Engineer: The surface this antibody Fv covers is a patch of loops and neighbouring strands on a DM13 domain-containing protein from Gemmatimonas.

The target sequence is: MRLIRSIGTLALGVVAACSNAEPPMAPNATPVAPDGSLPNGTGVTASFTRTGYNVTGTATLVIDKGVAQLDFSPDFTIASTPGPFVYLNTDANPNRGQPLRVAALRARTGAQRYTFQVPAGVRYTHVIIWCDPFNVGMAQAVIPPTS

The starting binder is: VH: EVQLVESGGGLIQPGGSLRLSCVVSGFTDSPYYMSWIRQAPGKGLEWVSVIFHNGITSYADSVKGRFTISRDSSQNTLYLQMNSLRAEDTAVYYCARDQEDPYAWGQGTLVTVSS VL: DIQMTQSPSPLSASVGDRVTITCQASQDIGSYLNWYQQKPGKAPKLLIHDASTLEAGVPSRFSGSGSGTDFTFTISSLQPEDIATYYCQQLESSSLTFGGGTKVEIK

This is the structural model for those sequences.
């Protein structure tokens, strides 16, 4: 995972990188579990809500045997920012909790799918879209507790 | 539907200061980011600075330490404070809003720095 | 800073020609690239965002493609009103840099 660092010294014009510790990158975008199978199940669906930018659509997350499949709905849209990036996390802010960097956002509109491995023992509660270069929140989908 | 109008340009001597303003109208109060971009006469576009709704800023290396981007609390007016001006800062200065269909630019304000 | 290199500059073509402009980034920018048109004496206008997505109201003769470091902007059949300078801009890093521009002229 690559860090957006936060620098505590404020001079006007200094862009603070977002994280003191680099969140782990999701290893291998290969879409298979350790036994070679794809994630199985219906998944848990949540609506995107803005944390900074207009958004429509839903995220559906399936985690099975250490592999995640994350789908955005066909009506997904999000306002433009530089460098939007997708995270899973246990908190709304990827500078806190147990963030997992998934991938750069593939498109600002339409259905899209992300497949990646997830670490054991983490119960993700948020799908986050984040403006990485500037550490600015864009949108999130909050995963219901029984997912 | 978004309208951006820059003002505050003019003639100034090297080492002087100017403050540019950009008034934004015709938009919702949704969060957005705004930029200053400049174009020296007969030259290409050069990004200068950006500010986000949460106050995060960034600057081109050529202006760091001399220019300050800011917004008023309503986020309807963008400012560029330009200090220690140099001849190479001579340009038309545009303000631009992030894409909120469509991406909008102002018509620009000319800053001339000459002795 | 990410350096953006455009070519050719300048470019002369006839009405009806296919025009191709390239933009190369000094490092991988994914698809976070915009294309702008600037006519003489006017503010720039966004034509394409995210490398390939046309803005509303932009004629379909304009298109964009590419990802990573190599990007292409195409006018499928050049019209007289397309005389302008075209710029790419990367939106991957914190320094939002532009390419040097390509002036398109009619022969």
């Amino acid at each position: 995972m690559r860090l957006i660092r936060s620098i505590g010294t404020l001079a006007l014009g200094v862009v603070a990188a977002c994280s003191n510790a680099e969140p782990p990158m999701a290893p291998n975008a290969t879409p298979v579990a350790p036994d070679g199978s794809l994630p199985n199940g219906t998944g848990v669906t949540a609506s995107f809500t803005r944390t900074g930018y207009n958004v429509t659509g839903t995220a559906t997350l399936v985690i099975d045997k250490g592999v995640a499949q994350l789908d955005f709905s066909p009506d997904f849209t999000i306002a433009s920012t530089p460098g939007p990036f997708v995270y899973l996390n246990t908190d709304a802010n990827p500078n806190r909790g147990q963030p997992l960097r998934v991938a750069a956002l593939r498109a600002r509109t339409g259905a899209q799918r992300y497949t990646f491995q997830v670490p054991a023992g983490v119960r993700y509660t948020h799908v986050i879209i984040w403006c990485d270069p500037f550490n600015v929140g864009m949108a999130q989908a909050v995963i219901p507790p029984t997912s | 539907e978004v309208q951006l109008v820059e003002s505050g340009g003019g003639l100034i001597q090297p080492g002087g200061s100017l403050r540019l303003s950009c008034v934004v109208s015709g938009f919702t109060d949704s969060p957005y980011y705004m930029s200053w971009i400049r174009q020296a006469p007969g030259k290409g576009l050069e990004w200068v600075s950006v500010i986000f709704h949460n106050g995060i800023t960034s600057y081109a290396d050529s202006v760091k330490g001399r220019f300050t981007i800011s917004r008023d609390s309503s986020q309807n007016t963008l400012y560029l404070q330009m200090n220690s001006l140099r001849a190479e800062d001579t340009a038309v200065y545009y303000c631009a809003r992030d894409q909120e269909d469509p991406y909008a630019w102002g018509q620009g304000t000319l800053v001339t720095v000459s002795s | 800073d990410i350096q953006m290199t455009q070519s050719p500059s300048p470019l002369s073509a006839s009405v009806g020609d296919r025009v191709t402009i390239t933009c190369q980034a000094s490092q991988d920018i994914g698809s976070y690239l915009n294309w702008y048109q600037q006519k003489p004496g006017k503010a720039p206008k966004l034509l394409i965002h995210d490398a390939s997505t046309l803005e509303a109201g932009v004629p379909s003769r304009f298109s964009g493609s590419g990802s990573g470091t190599d990007f292409t902007f195409t006018i499928s059949s050049l019209q007289p009103e397309d005389i302008a300078t075209y710029y790419c801009q990367q939106l991957e890093s914190s320094s939002l840099t532009f390419g040097g521009g390509t002036k398109v002229e009619i022969k």

Numbering is sequential along each chain. H: and L: mark the binder's heavy and light chains, and target residues have no prefix. How does the binder sit?

Analyst: All structures and binding effects here are computed predictions, with no experimental measurements behind them. H:Val50, H:Phe52, H:Ser58, L:Ser94 and L:Leu96 surround the target's Phe134. H:Tyr33 and L:Leu91 rest against Pro82, and L:Asp50 forms a salt bridge with Arg108.

Engineer: With the starting binder as the current lead, what does alanine in place of H:Ile56, in CDR-H2, do?

Analyst: Predicted affinity decreases. The isoleucine only grazes Phe134 and Val136, yet with alanine the binder has no reliable placement. The larger side chain may help shape this edge of the site.

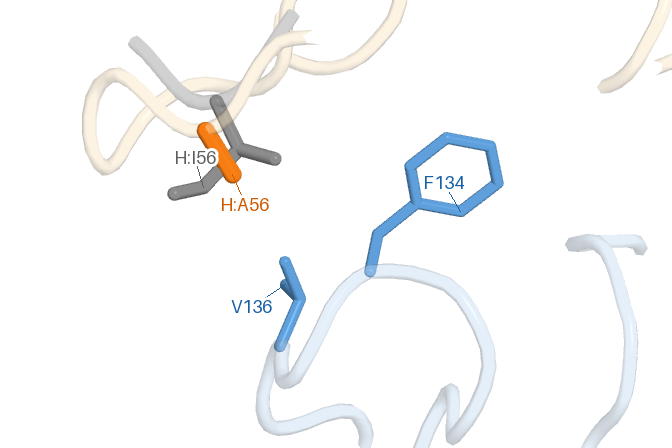
Alanine in place of H:Ile56, with the old side chain gray, the new one orange, and target residues Phe134 and Val136 blue. The close-ups each come from a single predicted structure, whose polar contacts are dashed; the text follows the consensus of the predictions, so the two can differ.

Engineer: And glutamate in place of H:Ser58, in the same loop?

Analyst: It brings a large decrease in predicted affinity. Serine lies against Phe134, while the glutamate's contacts are uncertain. A long, charged side chain is plausibly a poor neighbour for that nonpolar ring.

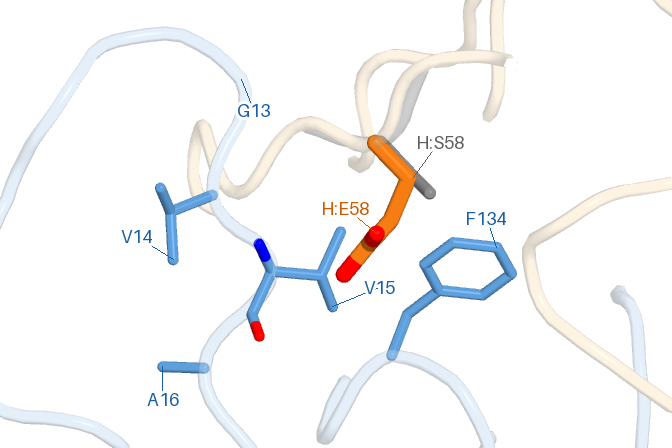
Glutamate in place of H:Ser58, laid onto the earlier pose, with Phe134 and Gly13 through Ala16.

Engineer: What about tyrosine in place of H:Ile56?

Analyst: Predicted affinity decreases sharply. The light contact with Phe134 and Val136 gives way to a poorly defined complex. Since both a smaller and a larger residue lose ground, I infer that isoleucine's size and shape suit the position.

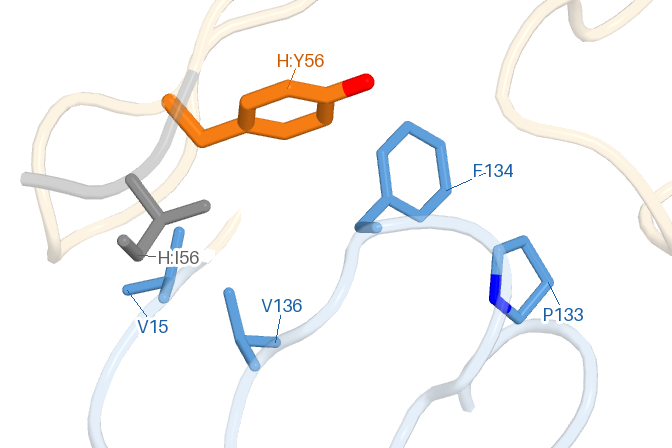
Tyrosine in place of H:Ile56, with Val15, Pro133, Phe134 and Val136.

Engineer: How does valine in place of H:Ser58 fare?

Analyst: Again, predicted affinity decreases greatly. Serine's packing on Phe134 has no dependable counterpart in this design. Valine is uncharged, so charge cannot explain both results here. The position may need serine's small size or its hydroxyl.

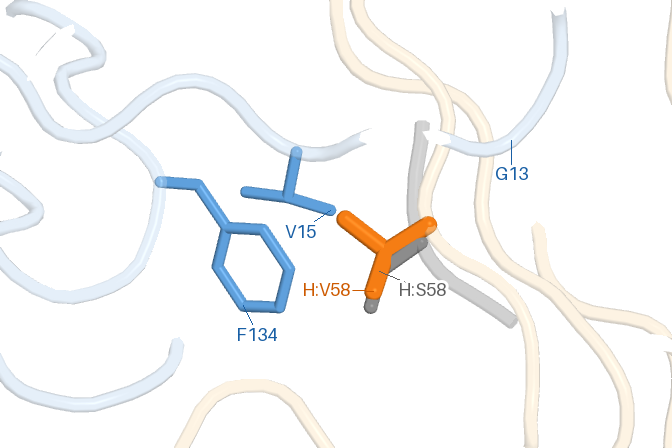
Valine in place of H:Ser58, laid onto the earlier pose, with Gly13, Val15 and Phe134.

Engineer: In CDR-L3, what comes of leucine in place of L:Ser94?

Analyst: A steep decrease in predicted affinity. This serine also touches Phe134, and the leucine design finds no clear binding arrangement. Leucine often packs well on an aromatic ring, but it may lack room here.

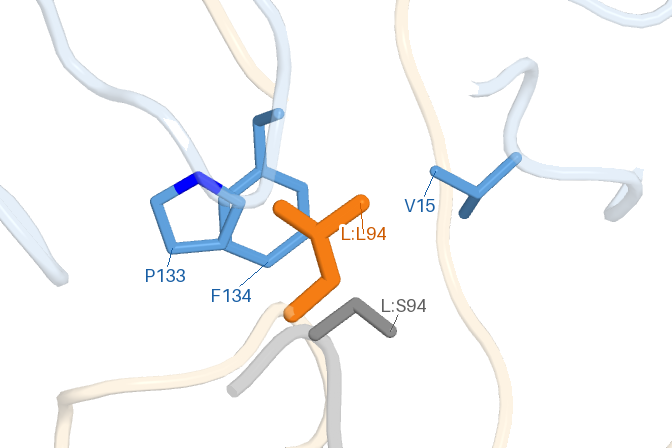
Leucine in place of L:Ser94, laid onto the earlier pose, with Val15, Pro133 and Phe134.

Engineer: Suppose a design has isoleucine in place of L:Ser94 and tyrosine in place of L:Leu96.

Analyst: Its predicted affinity decreases markedly. Both original residues meet Phe134, and L:Leu96 also meets Pro82. The new contacts cannot be assigned. Added bulk could crowd the site, though neither change can be blamed individually.

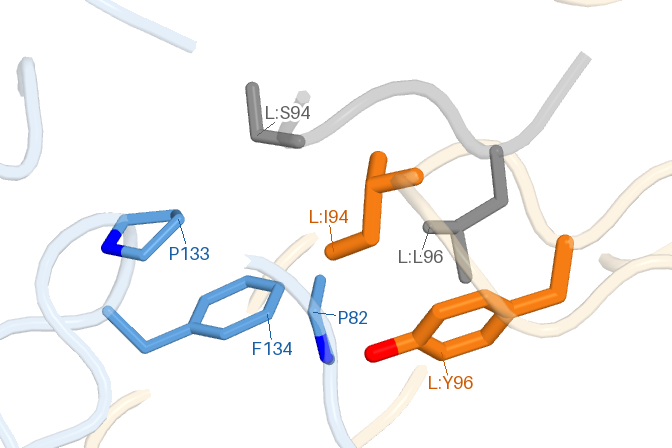
Isoleucine in place of L:Ser94 and tyrosine in place of L:Leu96, with Pro82, Pro133 and Phe134.

Engineer: What does glycine in place of L:Ser93 do in that loop?

Analyst: It decreases predicted affinity. Serine just brushes Pro133, and with glycine the binder's position becomes uncertain. So faint a contact explains little, but glycine's flexibility might loosen the loop.

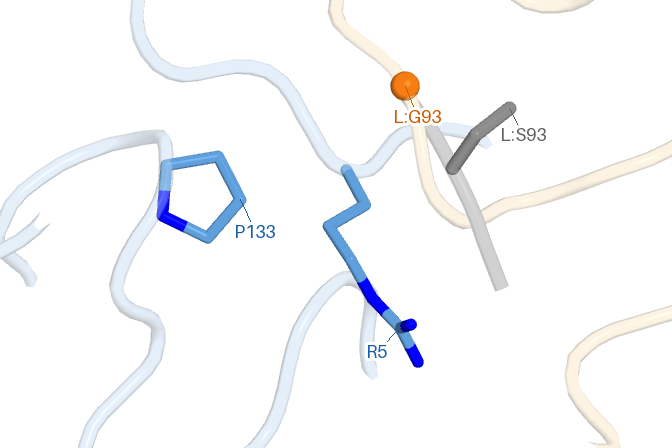
Glycine in place of L:Ser93, with Arg5 and Pro133.

Engineer: How about isoleucine in place of H:Val50, in CDR-H2, together with glutamine in place of L:Ser93?

Analyst: Predicted affinity decreases by a wide margin. Valine sits against Phe134 and serine skims Pro133, whereas neither replacement can be placed with confidence. Both are larger, so crowding is possible, but their effects are not separable.

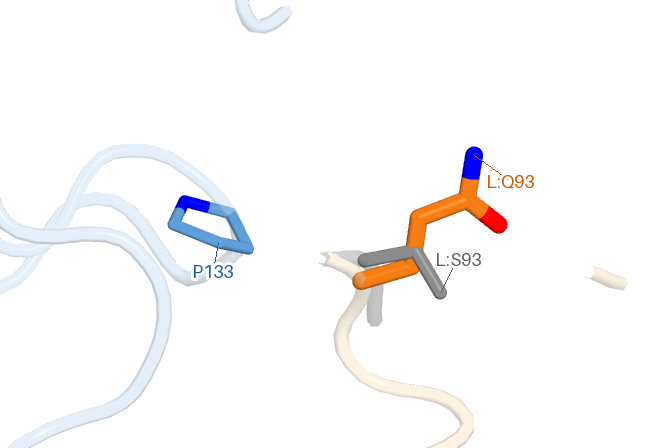
Glutamine in place of L:Ser93, laid onto the earlier pose, with Pro133.

Engineer: And valine in place of H:Asp98, in CDR-H3, combined with glycine in place of L:Ser93?

Analyst: The decrease in predicted affinity is large, and the starting binder remains the current lead. The aspartate has no stable target contact, the serine hardly reaches Pro133, and the new complex is ill defined. Glycine alone costs less, which suggests that valine adds harm, though the contacts do not say why.

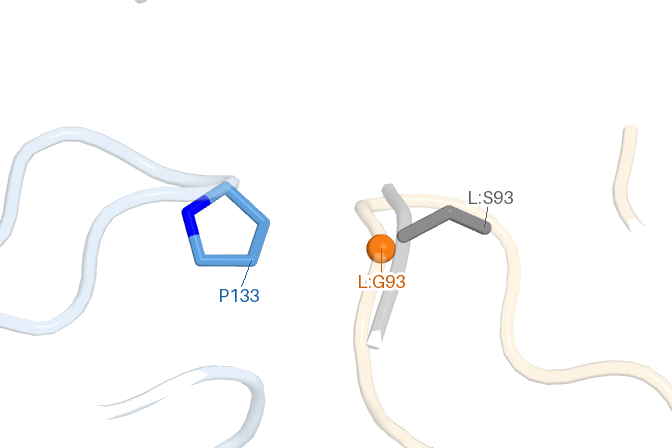
Glycine in place of L:Ser93, laid onto the earlier pose, with Pro133.

Engineer: In CDR-H1, what happens with asparagine in place of H:Pro31?

Analyst: Predicted affinity increases, and this design becomes the current lead. Proline only skirts Arg50, Gly52 and Tyr53. Asparagine packs against Arg50 and hydrogen bonds to the Gly52 backbone, so a residue able to donate hydrogen bonds seems to suit this target loop. Elsewhere, H:Asp29 gains a salt bridge with Arg50, H:Glu100 gains one with Arg108, and L:His49 comes against Arg108. Part of the benefit may therefore be indirect.

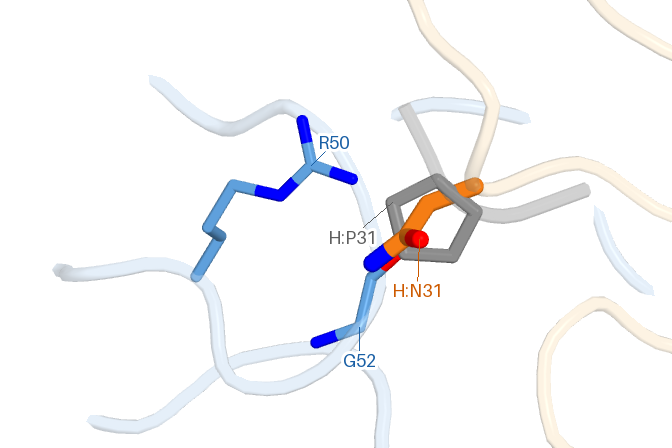
Asparagine in place of H:Pro31, with Arg50 and Gly52.

Engineer: On that background, what about tryptophan in place of H:His53, in CDR-H2, and glutamine in place of L:Glu92, in CDR-L3?

Analyst: Together they decrease predicted affinity sharply, so neither is kept. Tryptophan preserves histidine's packing on Gly52 and Tyr53 but loses its hydrogen bond to Tyr53. Glutamine gives up glutamate's packing and salt bridge with Arg2, and merely grazes Gly83 and Pro133.

The H:Asp29 hydrogen bond to Asn54, the H:Glu100 bridge to Arg108 and the L:Tyr32 contact with Gly83 also disappear. New packing on Arg108 and a hydrogen bond from L:Tyr32 to the Leu105 backbone apparently do not compensate. Lost polar pairings are a likely cause, but either change could be responsible.

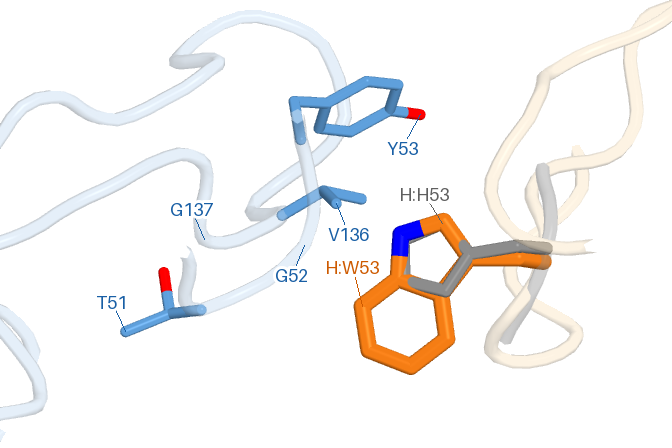
Tryptophan in place of H:His53, with Thr51, Gly52, Tyr53, Val136 and Gly137.

Engineer: What is the result of asparagine in place of L:Ser94?

Analyst: An increase in predicted affinity, so it joins H:Asn31 in the current lead. Serine and asparagine both lie against Phe134, and the contacts do not explain the gain. Considering the leucine result, a compact polar side chain may fit best.

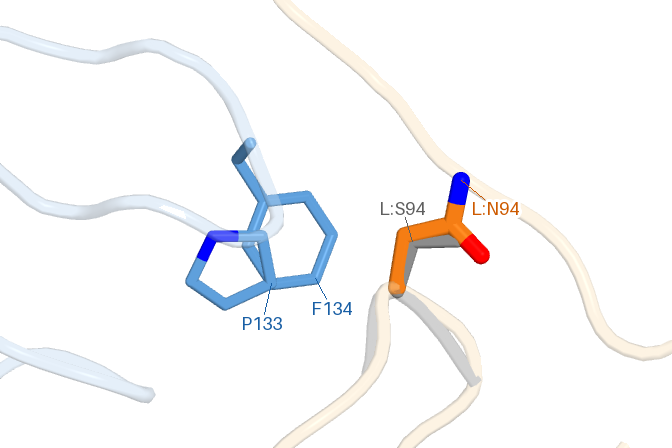
Asparagine in place of L:Ser94, with Pro133 and Phe134.

Engineer: In CDR-L1, how do tyrosine in place of L:Gly30 and phenylalanine in place of L:Tyr32 fare?

Analyst: Predicted affinity increases, and both are carried forward. Glycine has no lasting target contact, while L:Tyr30 reaches Phe85 and Ala104 on the strands. L:Phe32 keeps the old tyrosine's packing on Gly83 and Pro84 and adds Phe85 and Ala104, but loses the hydrogen bond to the Pro84 backbone. Broader nonpolar contact plausibly outweighs that loss. The binder also shifts, and the credit belongs to the pair.

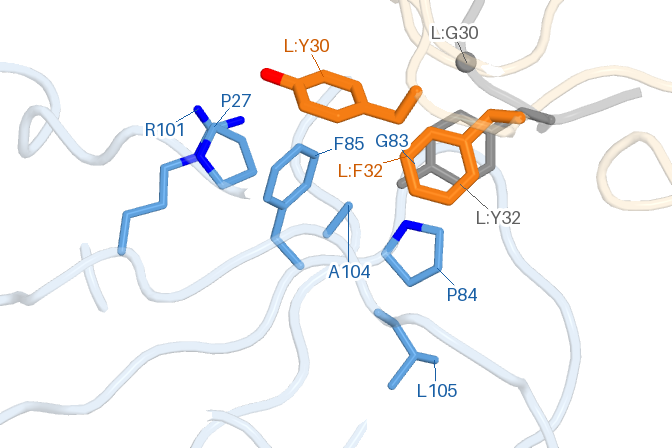
Tyrosine in place of L:Gly30 and phenylalanine in place of L:Tyr32, with target residues including Gly83, Pro84, Phe85 and Ala104.

Engineer: What does tyrosine in place of H:Glu100, in CDR-H3, do?

Analyst: Predicted affinity is essentially unchanged, and the current lead keeps glutamate. Tyrosine trades the salt bridge with Arg108 for a hydrogen bond to it and packing on Ser80 and Arg108. The binder moves, and H:Gln99 gains a hydrogen bond to the Ser80 backbone. The two ways of engaging the arginine appear to be worth about the same.

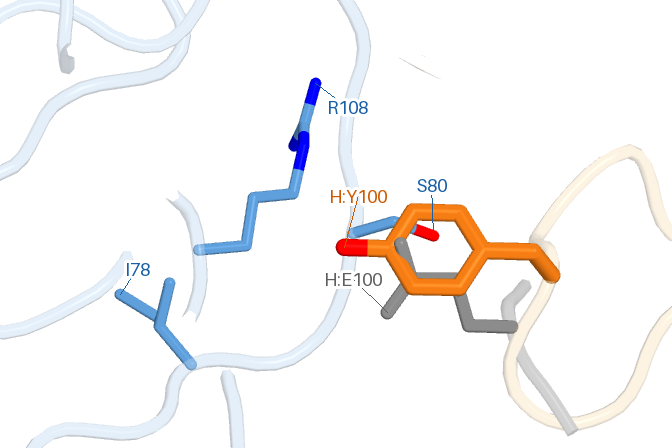
Tyrosine in place of H:Glu100, with Ile78, Ser80 and Arg108.

Engineer: And tyrosine in place of H:Asp98?

Analyst: That leaves predicted affinity about level, so the change is not adopted. Either residue makes only glancing contact with Ser80, although the pose shifts. The negative charge does not seem essential in the current lead.

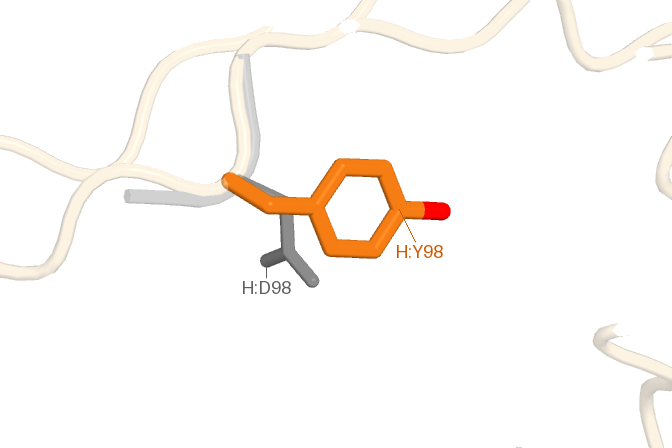
Tyrosine in place of H:Asp98, with the old binder laid onto the new pose and no target residue close enough to draw.

Engineer: What about tryptophan in place of L:Asn94?

Analyst: Predicted affinity decreases steeply. In the current lead, asparagine rests on both Pro133 and Phe134. Tryptophan retains only Phe134, and the binder is displaced. This fits the idea that the position tolerates bulky nonpolar side chains poorly.

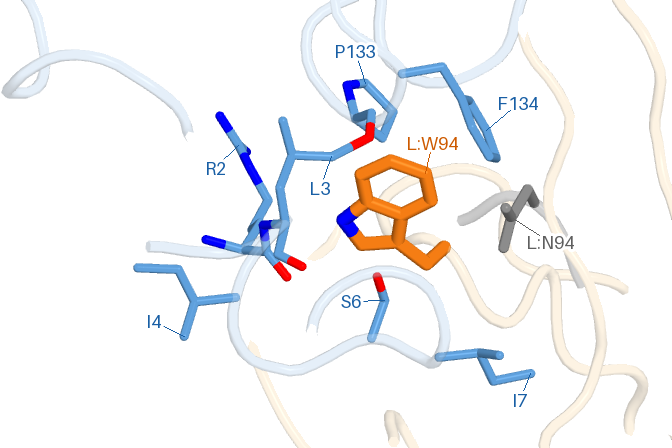
Tryptophan in place of L:Asn94, with Pro133, Phe134 and N-terminal target residues including Arg2 and Leu3.

Engineer: Which design is best overall?

Analyst: The one with asparagine in place of both H:Pro31 and L:Ser94, tyrosine in place of L:Gly30 and phenylalanine in place of L:Tyr32. Predicted affinity increases greatly over the start, and the interface is modelled with confidence.

Its sequence is: VH: EVQLVESGGGLIQPGGSLRLSCVVSGFTDSNYYMSWIRQAPGKGLEWVSVIFHNGITSYADSVKGRFTISRDSSQNTLYLQMNSLRAEDTAVYYCARDQEDPYAWGQGTLVTVSS VL: DIQMTQSPSPLSASVGDRVTITCQASQDIYSFLNWYQQKPGKAPKLLIHDASTLEAGVPSRFSGSGSGTDFTFTISSLQPEDIATYYCQQLESNSLTFGGGTKVEIK

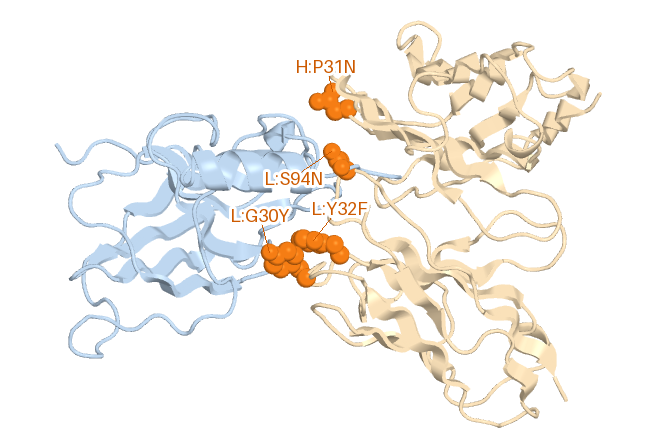
The whole final complex, with the target pale blue, the binder pale orange and the side chains that differ from the start as orange spheres.

Engineer: So what does this target want from a binder?

Analyst: The predictions favor a close fit around Pro82 and Phe134. That means aromatic rings at H:Tyr33 and H:Phe52, aliphatic side chains at H:Val50, L:Leu91 and L:Leu96, and compact polar ones at H:Ser58 and L:Asn94. H:Ile56 covers the nearby Val136, and the L:Leu91 backbone hydrogen bonds to that of Gly83.

Around this core, they favor the aromatic pair L:Tyr30 and L:Phe32 over Phe85 and Ala104, with hydrogen bonds from H:Asn31 to the Gly52 backbone and from H:His53 to Tyr53. Acidic residues meet the arginines: H:Asp29 at Arg50, and L:Asp50 and H:Glu100 at Arg108, although tyrosine in place of H:Glu100 does about as well.

They disfavor enlarging H:Ser58, putting nonpolar bulk at L:Asn94, swapping H:Ile56 for something much smaller or larger, and putting glycine at L:Ser93. Giving up the polar pairings of H:His53 and L:Glu92 together also looks costly. Added nonpolar surface appears useful over the strands, while the space around Phe134 seems to have little room for it.